The target is an ASCH domain-containing protein, and the design is a helical minibinder of 93 residues.

The site spans a target helix running from Phe46 to Ala58, strands bearing Met79, Ile81 and Tyr138, nearby loops with Tyr41, Met42, Trp67 and Phe110, and helical stretches around Cys117 and Pro142. Every structure and binding outcome here is predicted by computer, and none is measured.

Target sequence: MTSETETPECCPPFDPAPWDGKLFEWKNKKFIKDSVTTQNYMPLNFGEVVMRMNEKVARAGAEIPDWLGLSDHTSESNMDIYLAVDREVDGAENLTLSGKFLSKVYEGAFEKTGEWCADFEGYAKGRGLEIKKWYMWYTTCPTCAEKYGKNYVVILAEVQ

Starting binder: SFKDFIKAVEKNEDLTVFYPAMIQLIFSLLKMVFEAKKNGEDDVEKIRKILRKQYESMKKKVKDRGGDPEVLKMLEEFYKEAEEQLISFLKKN

Each mutant is built on the running best and compared with it.

## Mutant 1: M22W

Binder Met22, in helix 2, rests against the target's Met42 and Pro43. What happens with a bulkier tryptophan there?

Result: Predicted binding is about the same, and the starting design stays the running best. Trp22 keeps Pro43 but leaves Met42, while binder Tyr19 trades the target's Tyr41 and Met42 for Phe110. The gains and losses may simply cancel.

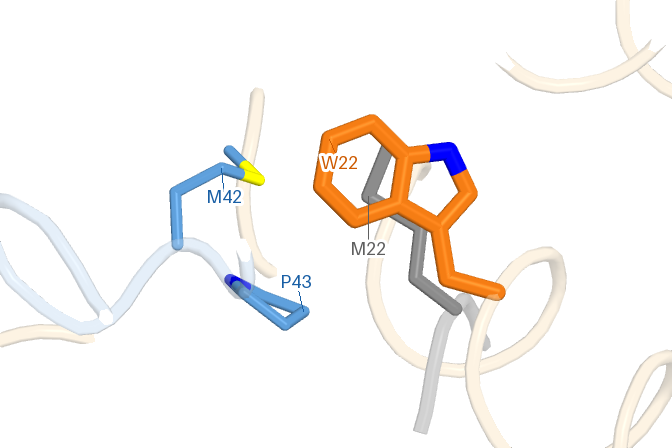
M22W beside target Met42 and Pro43, with the old side chain gray, the new one orange and the target's residues blue. Only one of the repeated predictions is pictured each time, with dashes for its possible hydrogen bonds; the text goes by what most predictions agree on, which may be fewer bonds.

## Mutant 2: L29R and R65A

Binder Leu29 lies against the target's Phe46, Val50 and Met51, while Arg65 in helix 3 only grazes target Glu111. How does the design fare with arginine at 29 and alanine at 65?

Result: Computed binding goes down. Neither new residue holds a steady target contact, and the binder shifts position. A charged side chain probably suits that hydrophobic patch poorly, though the two substitutions are not tested separately.

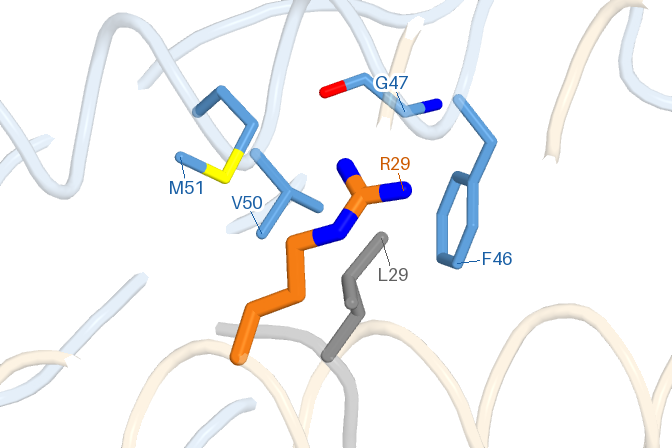
L29R with target Phe46, Gly47, Val50 and Met51.

## Mutant 3: Q24L and V33E

Binder Gln24 touches the target's Phe110, Tyr138, Thr140 and Pro142, and hydrogen-bonds to Asn151 and the Thr140 backbone. Binder Val33 sits on target Met51 and Asn54. What comes of making the first nonpolar and the second acidic?

Result: The mutant comes out behind in the prediction. Leu24 meets target Thr140, Cys141 and Pro142 but cannot form glutamine's hydrogen bonds. Glu33 leaves Met51 and hardly reaches Asn54. Either loss could be responsible.

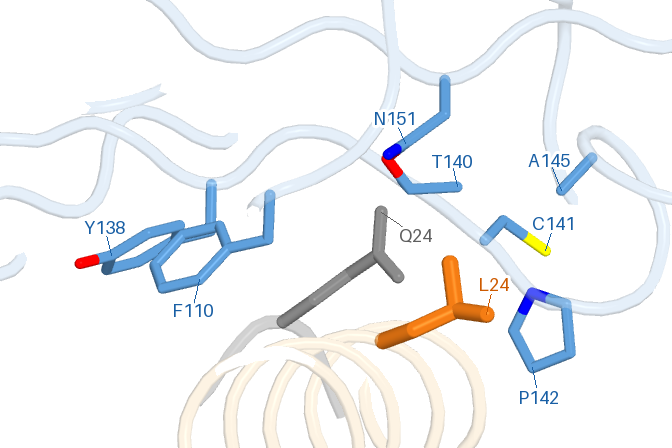
Q24L among target residues including Phe110, Tyr138, Thr140, Pro142 and Asn151.

## Mutant 4: K31I and M74I

Binder Lys31 leans on target Trp67, and Met74 in helix 4 on target Met42. How does a branched isoleucine do at both positions?

Result: Predicted binding is reduced. Both isoleucines keep the same partners, so their own contacts do not explain the drop. Elsewhere, binder Ser57 loses its hydrogen bond to target Glu146, and binder Ala82 parts from target Phe46.

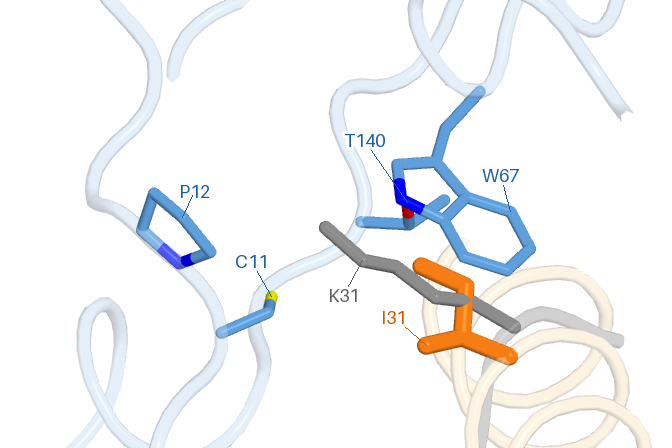
K31I with target Cys11, Pro12, Trp67 and Thr140.

## Mutant 5: I26F

Binder Ile26, midway along helix 2, contacts the target's Phe46 and Val50. What does an aromatic ring do here?

Result: The prediction hardly moves, and the substitution is not kept. Phe26 retains both partners and adds target Gly47, although binder Ser57 and Ala82 lose contacts. The spot seems to accept a larger hydrophobic group without rewarding it.

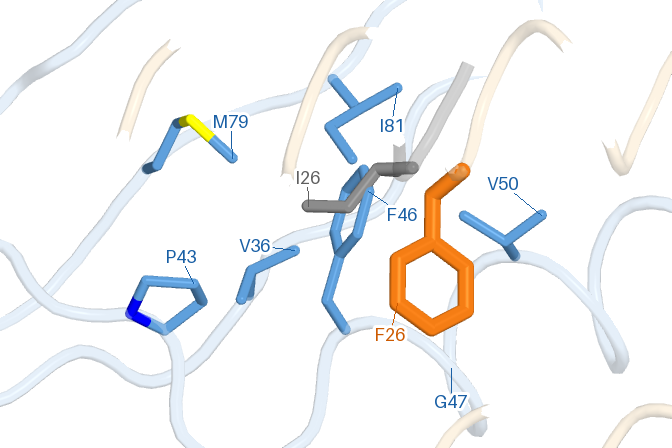
I26F among target residues including Phe46, Gly47 and Val50.

## Mutant 6: F27S

Binder Phe27 lies over the target's strand residues Gly69 and Ile81. What if a small, polar serine replaces it?

Result: Computed binding is essentially unchanged, and phenylalanine stays. Ser27 only brushes target Phe46 and Trp67. Binder Tyr19, Ile23 and Leu30 pick up target Met79, Phe46 and Met51 respectively, which may make up for the missing ring.

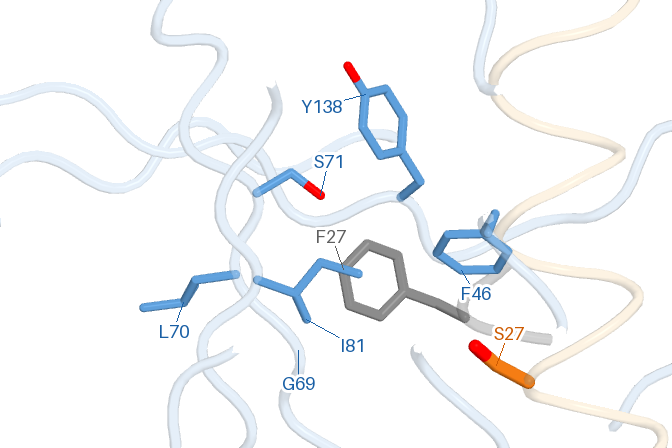
F27S with target Phe46, Gly69, Leu70, Ser71, Ile81 and Tyr138.

## Mutant 7: F89Y

Near the end of helix 4, binder Phe89 rests on the target's Met51 and Glu55. What difference does a hydroxyl on the ring make?

Result: Computed binding goes up, and this mutant becomes the running best. Tyr89 keeps both contacts, adds target Asn54 and hydrogen-bonds to the Glu55 backbone. Tyrosine likely suits this spot because its ring covers the methionine while its hydroxyl finds a polar partner.

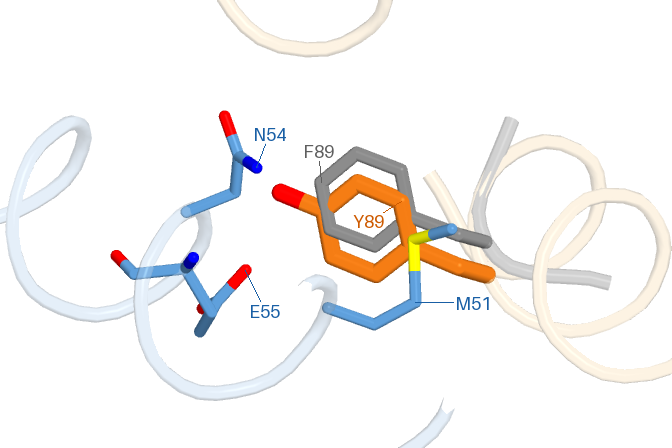
F89Y against target Met51, Asn54 and Glu55.

## Mutant 8: L75Y

Binder Leu75, in helix 4, has no lasting contact with the target. How does tyrosine fare in its place?

Result: This mutant falls behind in the prediction. Tyr75 makes no lasting contact either, yet helix 2 rearranges its contacts, with binder Leu29 leaving target Val50 and Val33 leaving target Asn54. The larger ring may disturb how the binder's own helices fit together.

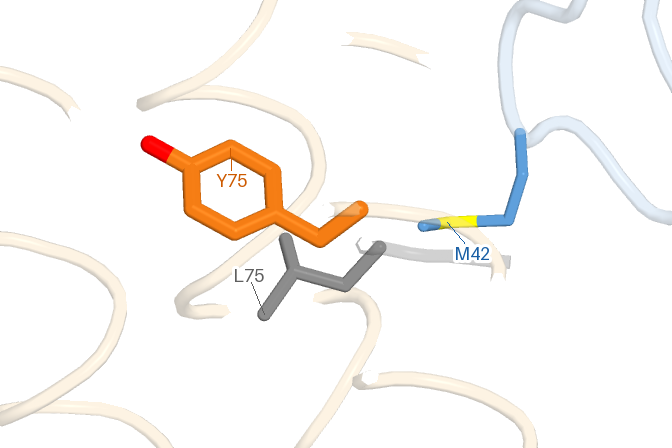
L75Y with target Met42.

## Mutant 9: F27V

Binder Phe27 still covers target Gly69 and Ile81. What happens with valine, which is small but hydrophobic?

Result: Predicted binding drops. Val27 touches target Phe46 instead of the strands, and binder Gln24 loses its hydrogen bond to the target's Thr140 backbone. Serine was tolerated here before Tyr89 arrived, so losing the ring is not a sufficient explanation. Valine's branched shape, which is less comfortable in a helix, may contribute.

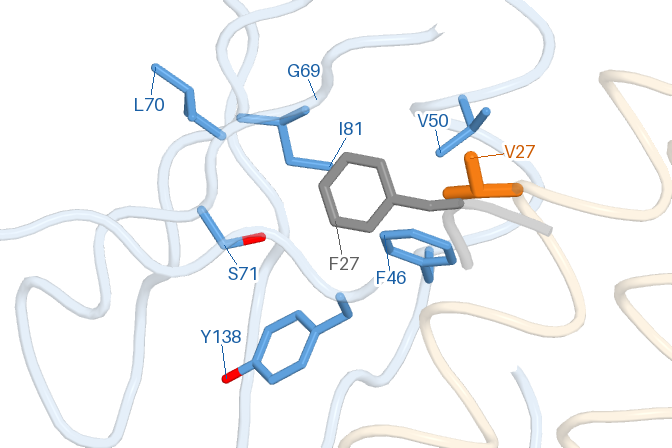
F27V among target residues including Phe46, Gly69 and Ile81.

## Mutant 10: I6T and I50L

Binder Ile6, in helix 1, touches the target's Thr113 and Cys117, and Ile50 in helix 3 touches target Cys10. What follows from threonine at 6 and leucine at 50?

Result: Computed binding goes down. Thr6 keeps its partners, while Leu50 just skims target Pro8 and Cys10. Binder Tyr89 also loses its hydrogen bond to the target's Glu55 backbone. Looser packing could be the cause, but neither substitution can be singled out.

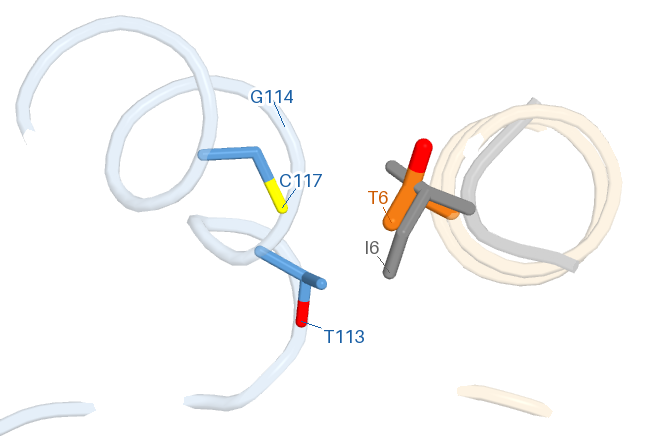
I6T with target Thr113, Gly114 and Cys117.

## Mutant 11: K53N and Y89F

Binder Lys53 scarcely reaches target Thr143, while Tyr89 sits on target Met51, Asn54 and Glu55 and bonds to the Glu55 backbone. What if 53 becomes asparagine and 89 returns to phenylalanine?

Result: Predicted binding is reduced. Asn53 makes only a glancing contact with target Thr7, and Phe89 keeps the packing without the hydrogen bond. Together with mutant 7, this suggests the hydroxyl matters, although K53N may play a part.

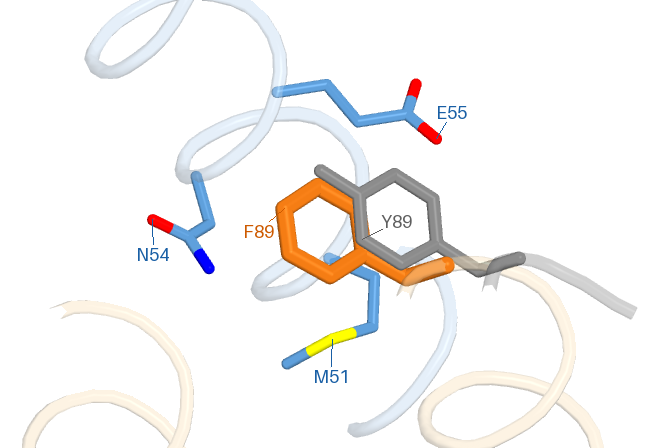
Y89F against target Met51, Asn54 and Glu55.

## Mutant 12: F78D

Binder Phe78, in helix 4, nestles against the target's Pro43 and Phe46. How does a short, acidic aspartate do there?

Result: The design comes out behind in the prediction. Asp78 touches only target Gly47, and binder Tyr19 and Met22 both lose target Met42. A carboxylate is probably a poor replacement for a ring on this nonpolar surface.

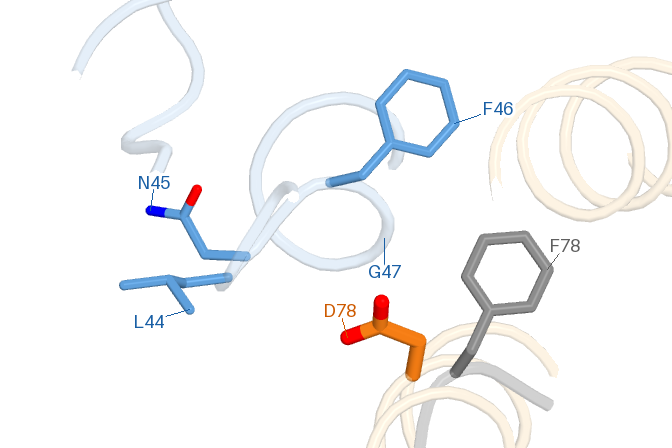
F78D with target Leu44, Asn45, Phe46 and Gly47, the old binder laid onto the new pose.

## Mutant 13: P20E and F34Y

Binder Pro20 touches target Phe110. Binder Phe34 fits against the target's Val57, Ile64 and Trp67, with a backbone hydrogen bond to target Asn54. What do glutamate at 20 and tyrosine at 34 bring?

Result: Predicted binding is improved, and both substitutions join Tyr89 in the running best. Tyr34 keeps the old contacts and adds a hydrogen bond to the target's Ala62 backbone. Glu20 hardly touches target Phe110, which binder Tyr19 and Ile23 now contact. The new bond may help, and so may removing a proline from helix 2, but their shares are unknown.

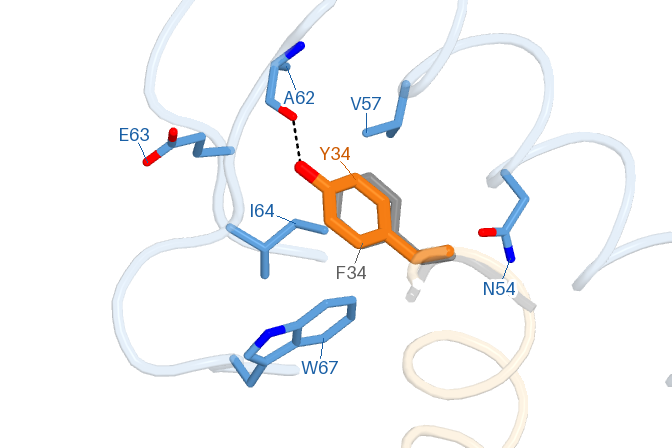
F34Y with target Asn54, Val57, Ala62, Glu63, Ile64 and Trp67.

## Mutant 14: E81D

In the running best, binder Glu81 touches target Asn45 and Gly47 and hydrogen-bonds to the backbone of target Phe46, Gly47 and Glu48, despite sharing Glu48's charge. What if its side chain is one carbon shorter?

Result: Computed binding falls. Asp81 only grazes the region, and the hydrogen bonds disappear. Glutamate probably caps the start of this target helix, where backbone NH groups are exposed, and aspartate seems too short to reach.

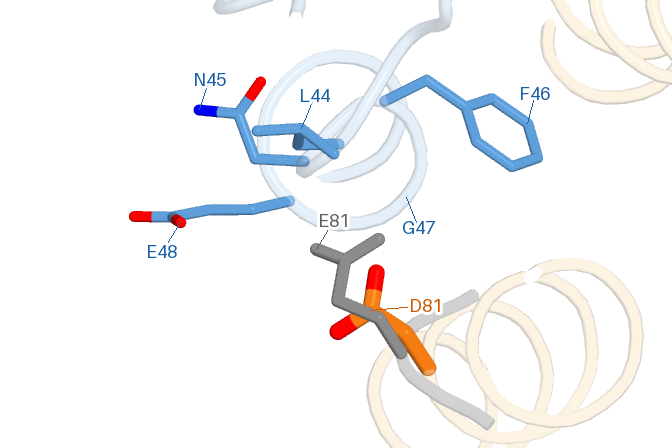
E81D with target Leu44, Asn45, Phe46, Gly47 and Glu48.

## Mutant 15: A8F

Binder Ala8, in helix 1, sits against target Tyr41. How does a much larger phenylalanine fare?

Result: It comes out behind in the prediction. Phe8 keeps Tyr41 and adds target Asn40, but binder Leu25 loses target Phe46 and Pro142, and binder Ile26 loses target Met79. Extra bulk at the edge may nudge helix 2 out of place.

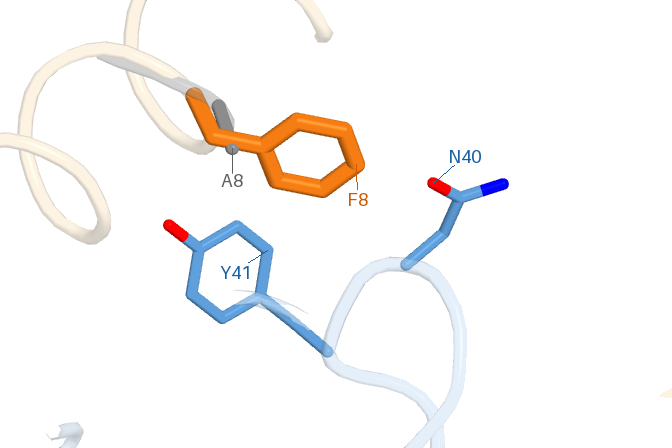
A8F beside target Asn40 and Tyr41.

## Mutant 16: I26G and E81D

Binder Ile26 now contacts the target's Phe46, Met79, Ile81 and Tyr138, while binder Glu81 bonds to the backbone of target Phe46 through Glu48. What happens with glycine at 26 and aspartate at 81?

Result: Predicted binding is reduced. Gly26 barely reaches target Phe46 and Val50, and Asp81 has no stable contact. Glycine removes hydrophobic packing and may loosen the helix, but E81D is unfavorable alone, so any added cost is uncertain.

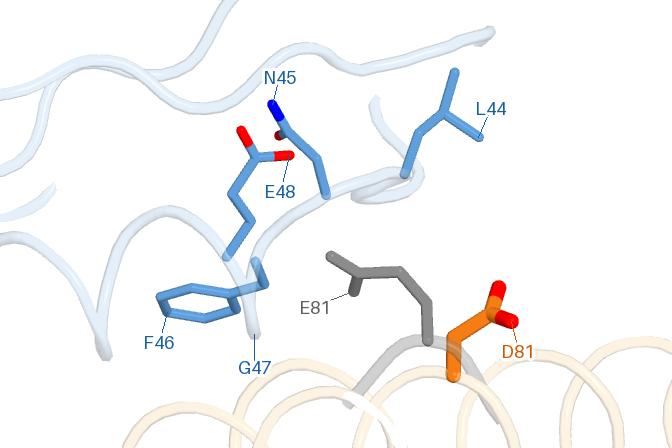
E81D, made together with I26G, near target Leu44, Asn45, Phe46, Gly47 and Glu48.

## What the predictions favor

The best design overall is mutant 13, carrying P20E, F34Y and F89Y. Its predicted binding is far better than that of the starting design, and its interface is modelled with confidence.

Final binder: SFKDFIKAVEKNEDLTVFYEAMIQLIFSLLKMVYEAKKNGEDDVEKIRKILRKQYESMKKKVKDRGGDPEVLKMLEEFYKEAEEQLISYLKKN

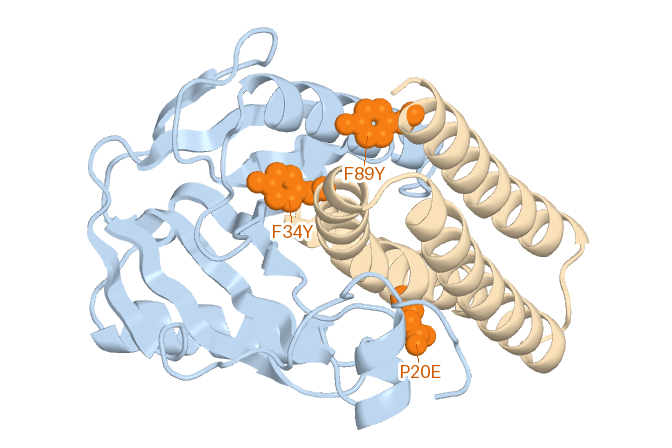
The whole final complex, with the target pale blue, the binder pale orange and the side chains that differ from the start as orange spheres.

The predictions favor a hydrophobic center supplied by helices 2 and 4. Binder Ile26, Leu29, Val33 and Phe78 cover the target's Pro43, Phe46, Val50 and Met51. Position 26 accepts isoleucine or phenylalanine, while mutants with a charge at 29, 33 or 78 fall behind, though only 78 is tested alone.

Around that center, they favor side chains that reach the target's backbone: tyrosine at binder position 89 for Glu55, and glutamate at 81 for the helix beginning at Phe46. Tyrosine at 34, which bonds to target Ala62, fits the same pattern, but its support comes only in combination with Glu20.

Extra bulk brings no predicted gain at binder positions 22 and 26, and is best avoided at 8 and 75. The predictions also argue against valine at 27 and aspartate at 81. On this evidence, the target wants its nonpolar patch kept covered and its exposed backbone met by polar groups with enough reach.